The target was adenosylcobinamide kinase from Eubacteriales.

Target sequence: MSKTILITGGAASGKSRWAVSYFAACDYVLYLRTSDAVDADTMHRIEYGNKQNYVEWDIKTNVTSAPASYFTDHKFVIFDSLAAYTSNTIKEMCPDASAMTDELKKEIEKKIIGDVTEMYDTIMVKDGSMIIITLETGFSVTPADPAQAAFREILGAVNQRIANMSNEVYLSASGIQFNIK

Starting binder sequence: SIRKERLIRQFREIVAYAKKNGLEVPEVKDMVHKWIKEEAVNFSPEQIALIVQKLEEGLDLAYELVEELIRAM

Co-folded model of the target and the binder:
């Protein structure tokens, strides 16, 4: 039975630690980092777990587009994170922040949701499991900077749609994970 | 089914080989991970974690668990 999981929460709330722990005993996990490098704490946790459980994960970094293209025969995937992926997609589709429009926001949202849908479809075909890590936008102060406000709006809309598509949703707060779906 | 019985037999063979050759837990874990991948066995992450725990506790316990999981598929 396939399982699609979204975990949301604030920065440093324990989301990556939870996702790594969830798959700790699994071999050949595809870890997709949507930024240049895996932070040292997360990398240490992966390396420690791989040694303890005699497994080897497939770690890819700088995943800024076509994330489903990284899947080969993987049944277990971590996508870390939707926030950085959204930021990179905004920069790609709207490099001049002052050119942002409501129509362009919707096109960016559609693009990101389409990319996630393709990943979820791939996992469902393989009867696998996948965790998407995202940043919760609902508890923060609205940024004064228009570019940061646009990011918050787009990521918030994407988070809502992906939560609806996911089998389970968790909120990570202060190192505690709460199943909210 | 024919596939379920094949998978159960294959795991029994892994356990028998491990006992006969006195394999260490890491070697048995490696064999089990390869078997899961090669046969595309649809264990969930939670089930894999439990199988690994049972391999550490005892090969017969791991066999009982794996047989139960496969029959419940």
């Amino acid at each position: 039975m396939s399982k699609t999981i979204l975990i949301t929460g604030g920065a440093a709330s324990g989301k990556s630690r939870w996702a790594v722990s969830y798959f700790a005993a699994c071999d050949y996990v595809l870890y997709l980092r949507t930024s240049d490098a895996v932070d040292a704490d997360t990398m240490h946790r992966i390396e420690y777990g791989n040694k303890q459980n005699y497994v080897e994960w497939d770690i890819k970094t700088n995943v800024t587009s076509a994330p489903a293209s990284y899947f080969t025969d993987h049944k277990f995937v971590i996508f870390d994170s939707l926030a950085a992926y959204t930021s990179n997609t905004i920069k790609e589709m709207c490099p001049d922040a002052s050119a942002m429009t409501d129509e362009l926001k919707k096109e960016i949202e559609k693009k990101i949701i389409g990319d996630v849908t393709e990943m979820y479809d791939t996992i469902m075909v393989k009867d696998g499991s996948m965790i998407i890590i995202t940043l919760e936008t609902g508890f923060s102060v609205t940024p004064a900077d228009p570019a940061q406000a646009a990011f918050r709006e787009i990521l918030g809309a994407v988070n809502q749609r992906i939560a609806n598509m996911s089998n389970e949703v968790y909120l990570s707060a202060s190192g505690i994970q709460f199943n909210i779906k | 089914s024919i596939r379920k019985e094949r998978l159960i037999r294959q795991f029994r063979e892994i356990v028998a080989y491990a006992k006969k050759n006195g394999l260490e837990v890491p070697e048995v874990k490696d064999m089990v991970h390869k078997w899961i991948k090669e046969e595309a066995v649809n264990f969930s992450p939670e089930q894999i974690a439990l199988i690994v725990q049972k391999l550490e506790e005892g090969l017969d316990l791991a066999y009982e668990l794996v047989e139960e999981l496969i029959r419940a598929m």

Nothing here was measured experimentally; both the structures and the effects on binding were computational predictions.

## Variant 1: p.Ala49Val

The substitution p.Ala49Val decreased predicted affinity relative to the starting binder, which remained the working design. Ala49, in the binder's third helix, had only grazed target Ala25, and with valine the complex could not be modelled reliably. A light contact need not mean spare room, and the branched side chain may have crowded the target.

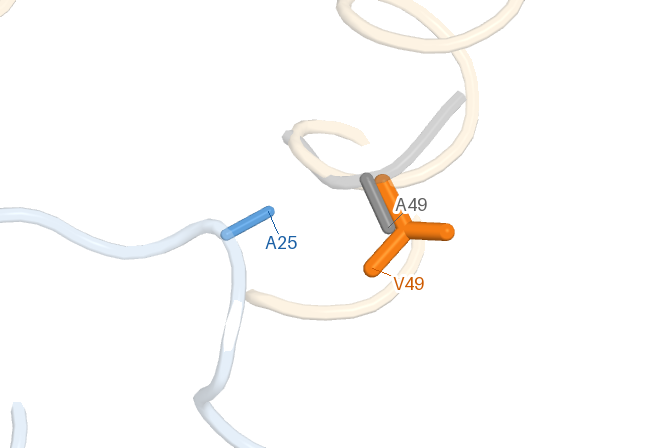
Binder p.Ala49Val beside target Ala25, with the old side chain in gray, the new one in orange and the target in blue. Throughout, dashed lines are the polar contacts of just the one model drawn; the text counts only contacts that most of the models share.

## Variant 2: p.Ala49Tyr

With p.Ala49Tyr, predicted affinity decreased sharply. Alanine's light touch on target Ala25 again gave way to an uncertain binding arrangement. Both larger residues fared poorly, and the bulkier one more so, suggesting that this position had room only for a small side chain.

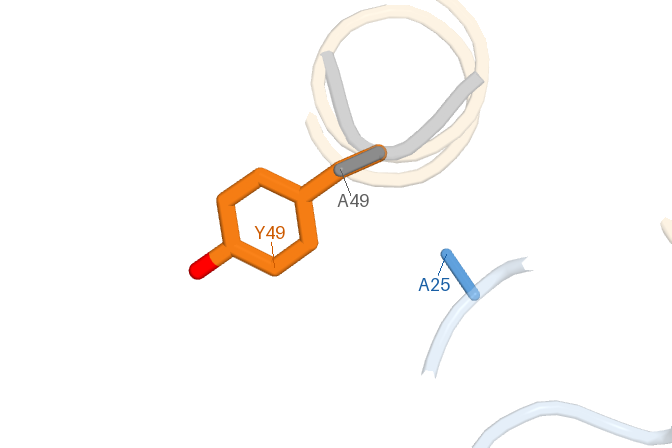
Binder p.Ala49Tyr near target Ala25, overlaid on the earlier design's pose.

## Variant 3: p.Ala40Asp

Predicted affinity increased with p.Ala40Asp, which entered the working design. In a binder loop, Ala40 had scarcely reached target Lys75, whereas aspartate formed a salt bridge with it. Pairing a negative carboxylate with lysine's positive amino group probably accounted for the gain.

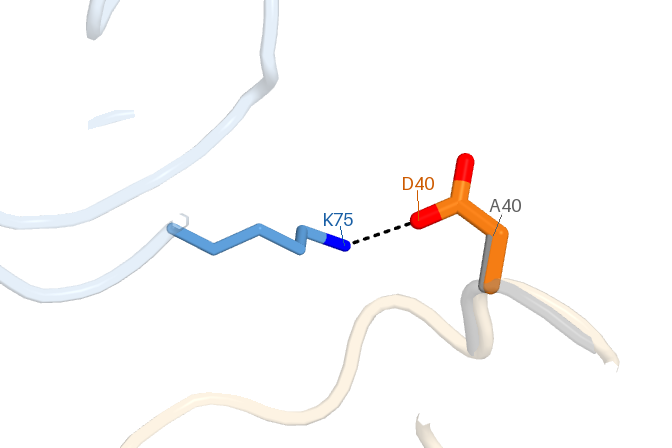
Binder p.Ala40Asp with target Lys75.

## Variant 4: p.Ile48Val

Introducing p.Ile48Val caused a large decrease in predicted affinity. Ile48, in the binder's third helix, had rested against target Ala25, Cys26 and Phe76, but the valine variant could not be placed with confidence. Valine is just one methylene group smaller, so filling this hydrophobic patch may have required isoleucine's full reach.

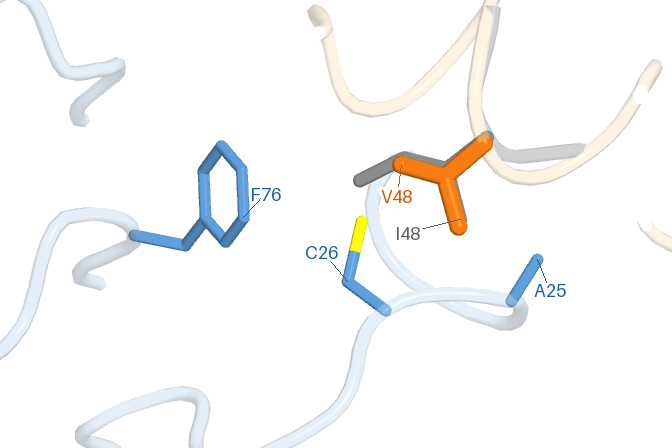
Binder p.Ile48Val superimposed on the earlier pose, with target Ala25, Cys26 and Phe76.

## Variant 5: p.Asn42Lys/p.Ile48Val

Together, p.Asn42Lys/p.Ile48Val greatly decreased predicted affinity. The binder's loop residue Asn42 had hydrogen-bonded to target Lys75 and lain against target Asp127, while binder Ile48 had covered the hydrophobic patch. No dependable model of the new complex emerged. Because p.Ile48Val had been very damaging alone, the result said little about lysine at position 42.

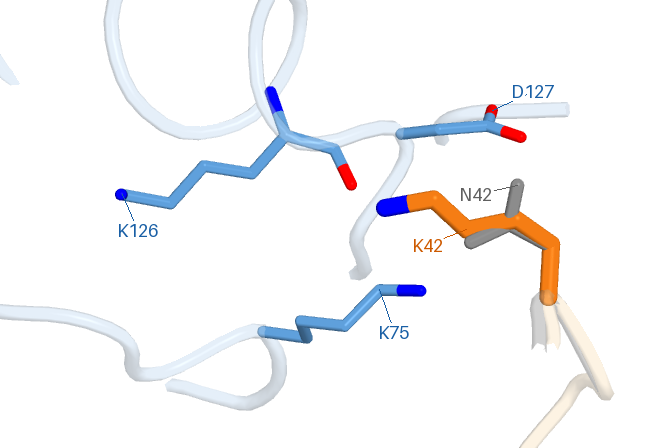
Binder p.Asn42Lys overlaid on the earlier pose, with target Lys75, Lys126 and Asp127.

## Variant 6: p.Lys37Arg

The substitution p.Lys37Arg increased predicted affinity and was carried forward. Lys37, in the binder's second helix, had packed against target Tyr28 and formed a salt bridge with target Asp73. Arginine kept both interactions and added a hydrogen bond to that tyrosine. Its broad guanidinium group offers several hydrogen-bond donors, which plausibly helped it serve both partners at once.

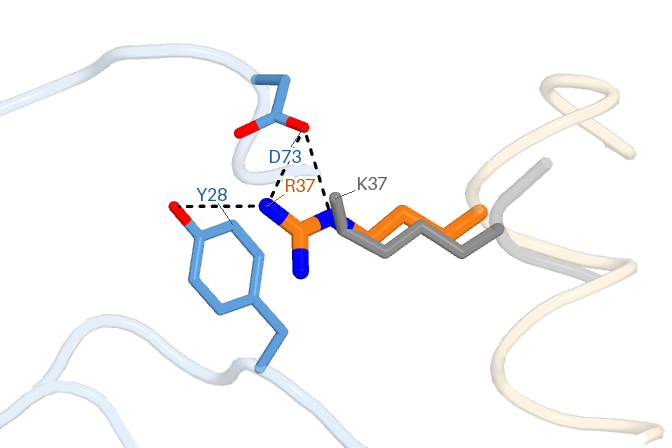
Binder p.Lys37Arg with target Tyr28 and Asp73.

## Variant 7: p.Arg37Val

Predicted affinity decreased steeply with p.Arg37Val. Arginine had engaged target Tyr28 and Asp73, and without it the binder's placement became uncertain. Valine is short and uncharged, so it probably lacked the reach and positive charge that both lysine and arginine had supplied.

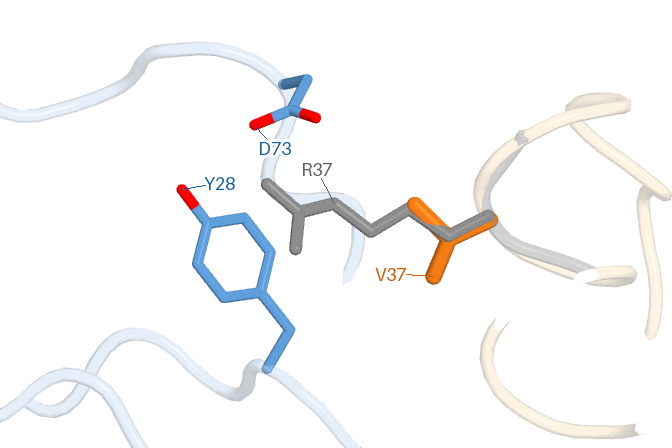
Binder p.Arg37Val set onto the earlier pose, beside target Tyr28 and Asp73.

## Variant 8: p.Asp30Lys

With p.Asp30Lys, predicted affinity increased greatly, and the variant became the working design. Asp30, in the binder's second helix, had made no consistent contact with the target, whereas lysine lay against target Tyr54. Lysine's long hydrocarbon stem can pack on an aromatic ring, a likely source of the gain, although the charge reversal may also have mattered.

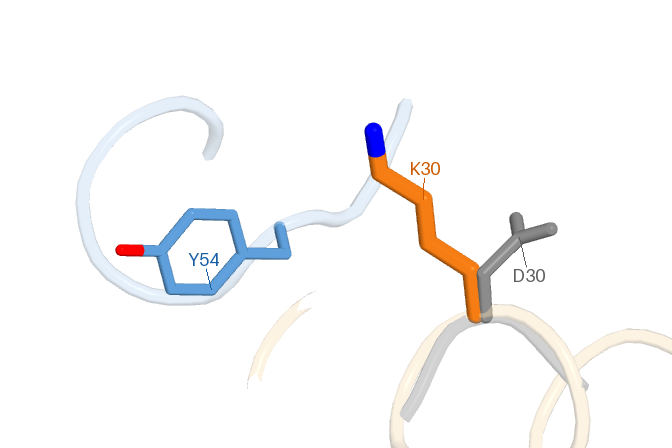
Binder p.Asp30Lys with target Tyr54.

## Variant 9: p.Pro26Tyr

The substitution p.Pro26Tyr left predicted affinity essentially unchanged. At this position in the binder's second helix, proline and tyrosine both packed against target Tyr54. The larger ring apparently added little to an existing contact, and the working design kept proline.

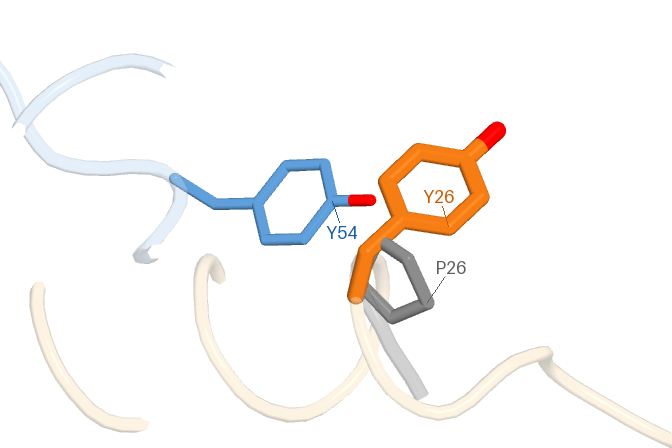
Binder p.Pro26Tyr beside target Tyr54.

## Variant 10: p.Ile2Ala

Predicted affinity stayed about level with p.Ile2Ala, which was not adopted. Neither side chain at this site in the binder's first helix made lasting contact with the target, consistent with a position outside the interface.

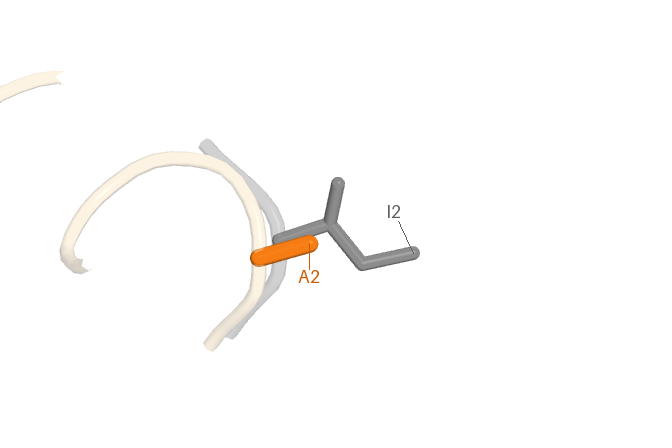
Binder p.Ile2Ala, with no target residue near enough to draw.

## Variant 11: p.Asp40Tyr

A decrease in predicted affinity followed p.Asp40Tyr. The binder loop lost its salt bridge to target Lys75, and tyrosine found no stable contact in return. The hydrogen bond from binder Arg37 to target Tyr28 also disappeared. Aspartate had now outperformed both a small and a large neutral residue, suggesting that charge mattered more than bulk here.

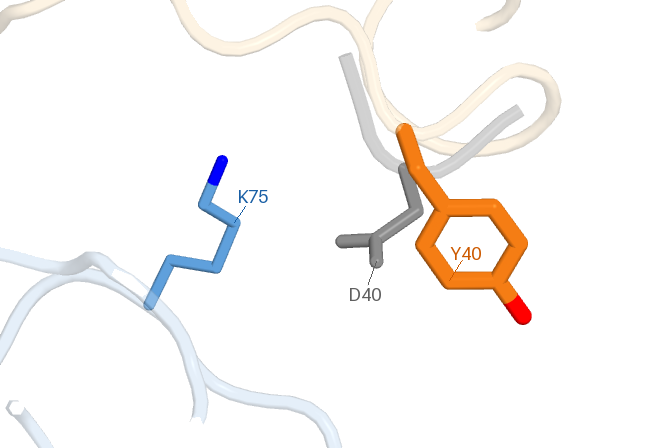
Binder p.Asp40Tyr with target Lys75.

## Variant 12: p.Pro45Val/p.Glu46Ile

The pair p.Pro45Val/p.Glu46Ile sharply decreased predicted affinity. In the binder's third helix, Pro45 had nestled against target Tyr22, Phe23, Cys26, Phe76 and Ser129, and valine retained all but the serine. Binder Glu46 had formed a salt bridge with target Lys3 and had both packed against and hydrogen-bonded to target Tyr22, whereas isoleucine made no persistent contact. Binder Asn42 also lost its hydrogen bond and packing with target Asp127. The missing polar interactions offered a plausible explanation, but neither substitution was tested alone.

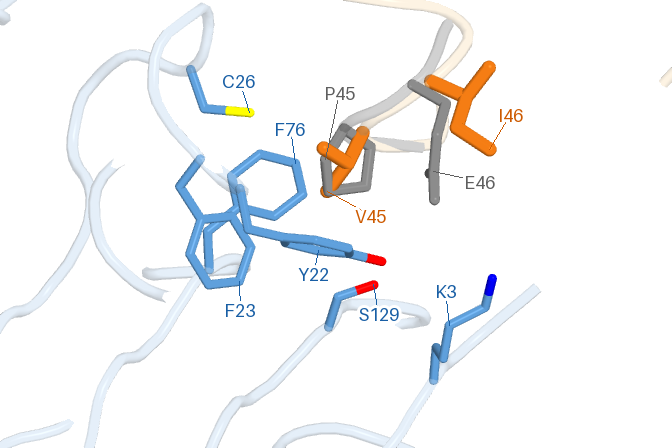
Binder p.Pro45Val/p.Glu46Ile with target Lys3, Tyr22, Phe23, Cys26, Phe76 and Ser129.

## Variant 13: p.Pro26Gly/p.Val52Met

Combining p.Pro26Gly/p.Val52Met increased predicted affinity, and both joined the working design. Glycine only brushed target Tyr54, where proline had packed, and Met52 in the binder's third helix touched target Ala25 as lightly as valine had. Elsewhere, binder Lys29 gained packing against target Tyr54, while binder Arg37 lost its hydrogen bond to target Tyr28. These mixed changes did not clearly explain the increase, and neither substitution could be credited separately.

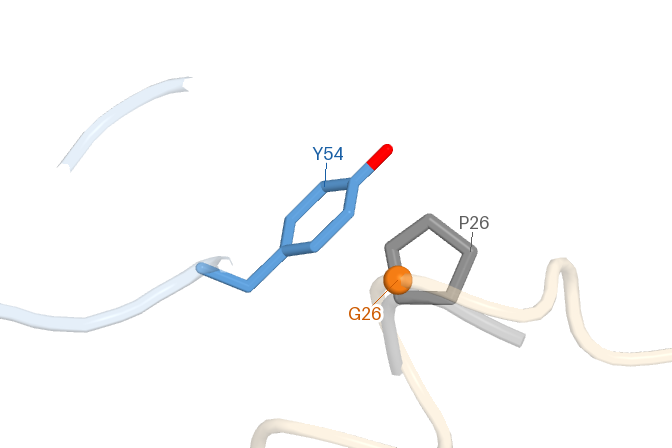
Binder p.Pro26Gly beside target Tyr54.

## Variant 14: p.Val41Ile

There was no appreciable change in predicted affinity with p.Val41Ile, so valine stayed. Either residue in this binder loop made only glancing contact with target Lys75. Binder Arg37 regained its hydrogen bond to target Tyr28, without evident benefit.

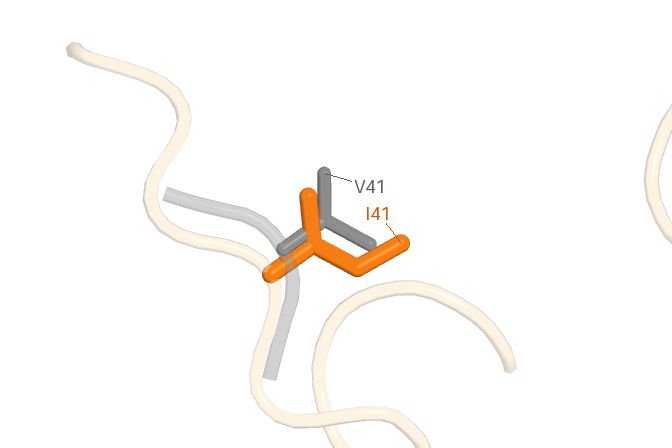
Binder p.Val41Ile, with no target residue close enough to be shown.

## Variant 15: p.Gly26Met

Predicted affinity decreased with p.Gly26Met. Methionine packed against target Tyr54, which glycine had hardly touched, and the hydrogen bond between binder Arg37 and target Tyr28 returned. The contacts therefore did not explain the loss, and the working design kept glycine despite its sparser contact.

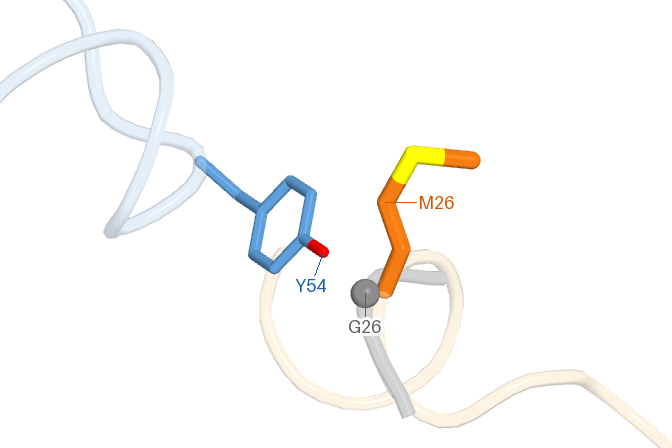
Binder p.Gly26Met with target Tyr54.

## Variant 16: p.Met31Leu

After p.Met31Leu, predicted affinity was much the same, and methionine was retained. Neither residue at this site in the binder's second helix consistently met the target. Binder Arg37 again recovered its hydrogen bond to target Tyr28, suggesting that this bond came and went easily and was by itself a poor guide to the outcome.

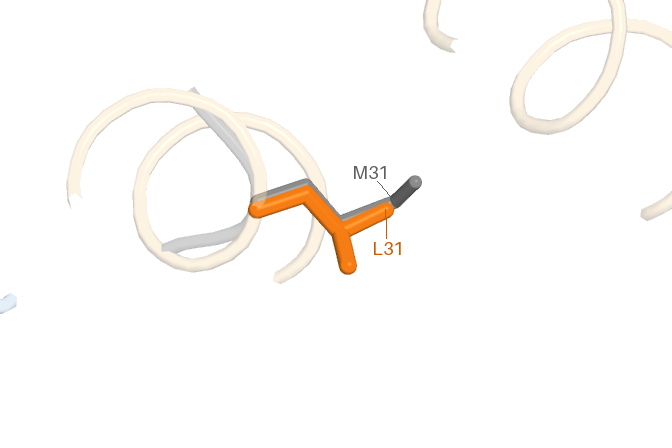
Binder p.Met31Leu, with no target residue within drawing distance.

## Variant 17: p.Ile48Tyr/p.Met52Val

The combination p.Ile48Tyr/p.Met52Val decreased predicted affinity and was set aside. Like isoleucine, binder Tyr48 packed against target Ala25, Cys26 and Phe76, while binder Val52 settled against target Ala25, which methionine had only skimmed. Binder His33 gained hydrogen bonds to the backbone of target Asn53 and Tyr54, and binder Arg37 regained its bond to target Tyr28. These added contacts did not account for the decrease. Tyrosine may have fitted the patch less well, or Met52 may have been useful, but the paired change could not distinguish the two.

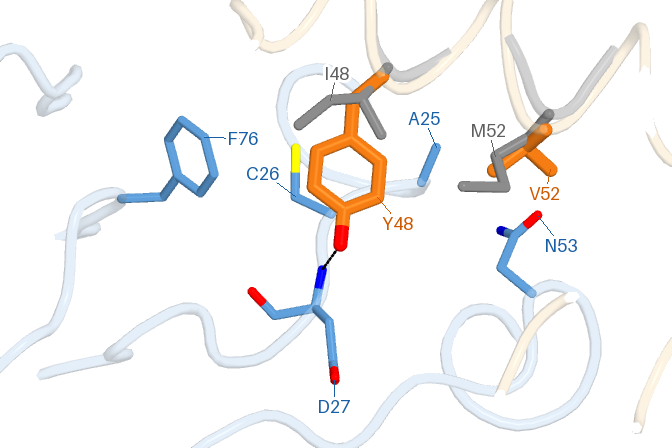
Binder p.Ile48Tyr/p.Met52Val with target Ala25, Cys26, Asp27, Asn53 and Phe76.

## The resulting design

The best design overall was variant 13, carrying p.Pro26Gly/p.Asp30Lys/p.Lys37Arg/p.Ala40Asp/p.Val52Met. Its predicted affinity was far higher than that of the starting binder, and its interface was modelled with confidence.

Final binder sequence: SIRKERLIRQFREIVAYAKKNGLEVGEVKKMVHKWIREEDVNFSPEQIALIMQKLEEGLDLAYELVEELIRAM

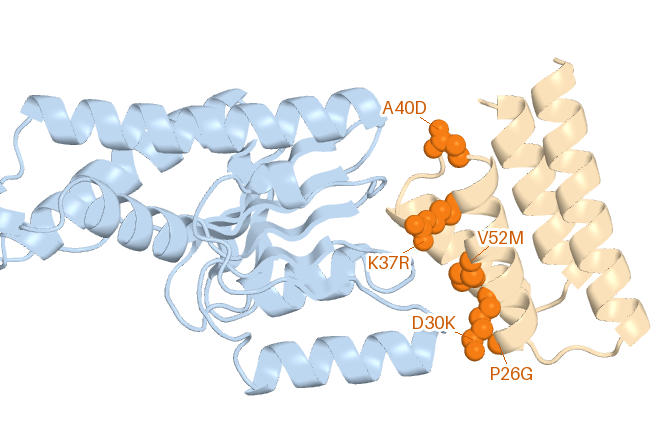
The whole final complex, with the target in pale blue, the binder in pale orange and side chains that differ from the start as orange spheres.

## What the predictions favored

The predictions favored a closely fitted hydrophobic contact from the binder's third helix, with Pro45 and Ile48 together covering target Tyr22, Phe23, Ala25, Cys26 and Phe76, and a small alanine at binder position 49. Around it, they favored complementary charges: binder Arg37 against target Asp73 and Tyr28, and binder Asp40 against target Lys75. Binder Glu46, paired with target Lys3, and binder Asn42, between target Lys75 and Asp127, also belonged to this polar network, although neither was varied alone.

In the binder's second helix, the long side chain of Lys30 against target Tyr54 was strongly preferred to aspartate. Binder Lys29 shared that tyrosine, and binder His33 lay against target Asp27 and Val55, but neither was substituted. Binder Gly26 and Met52 were favored as a pair.

The changes to avoid in the binder, according to the predictions, were enlarging Ala49, shortening Ile48, putting valine at 37, tyrosine at 40 or methionine at 26, and making the paired substitutions p.Pro45Val/p.Glu46Ile or p.Ile48Tyr/p.Met52Val.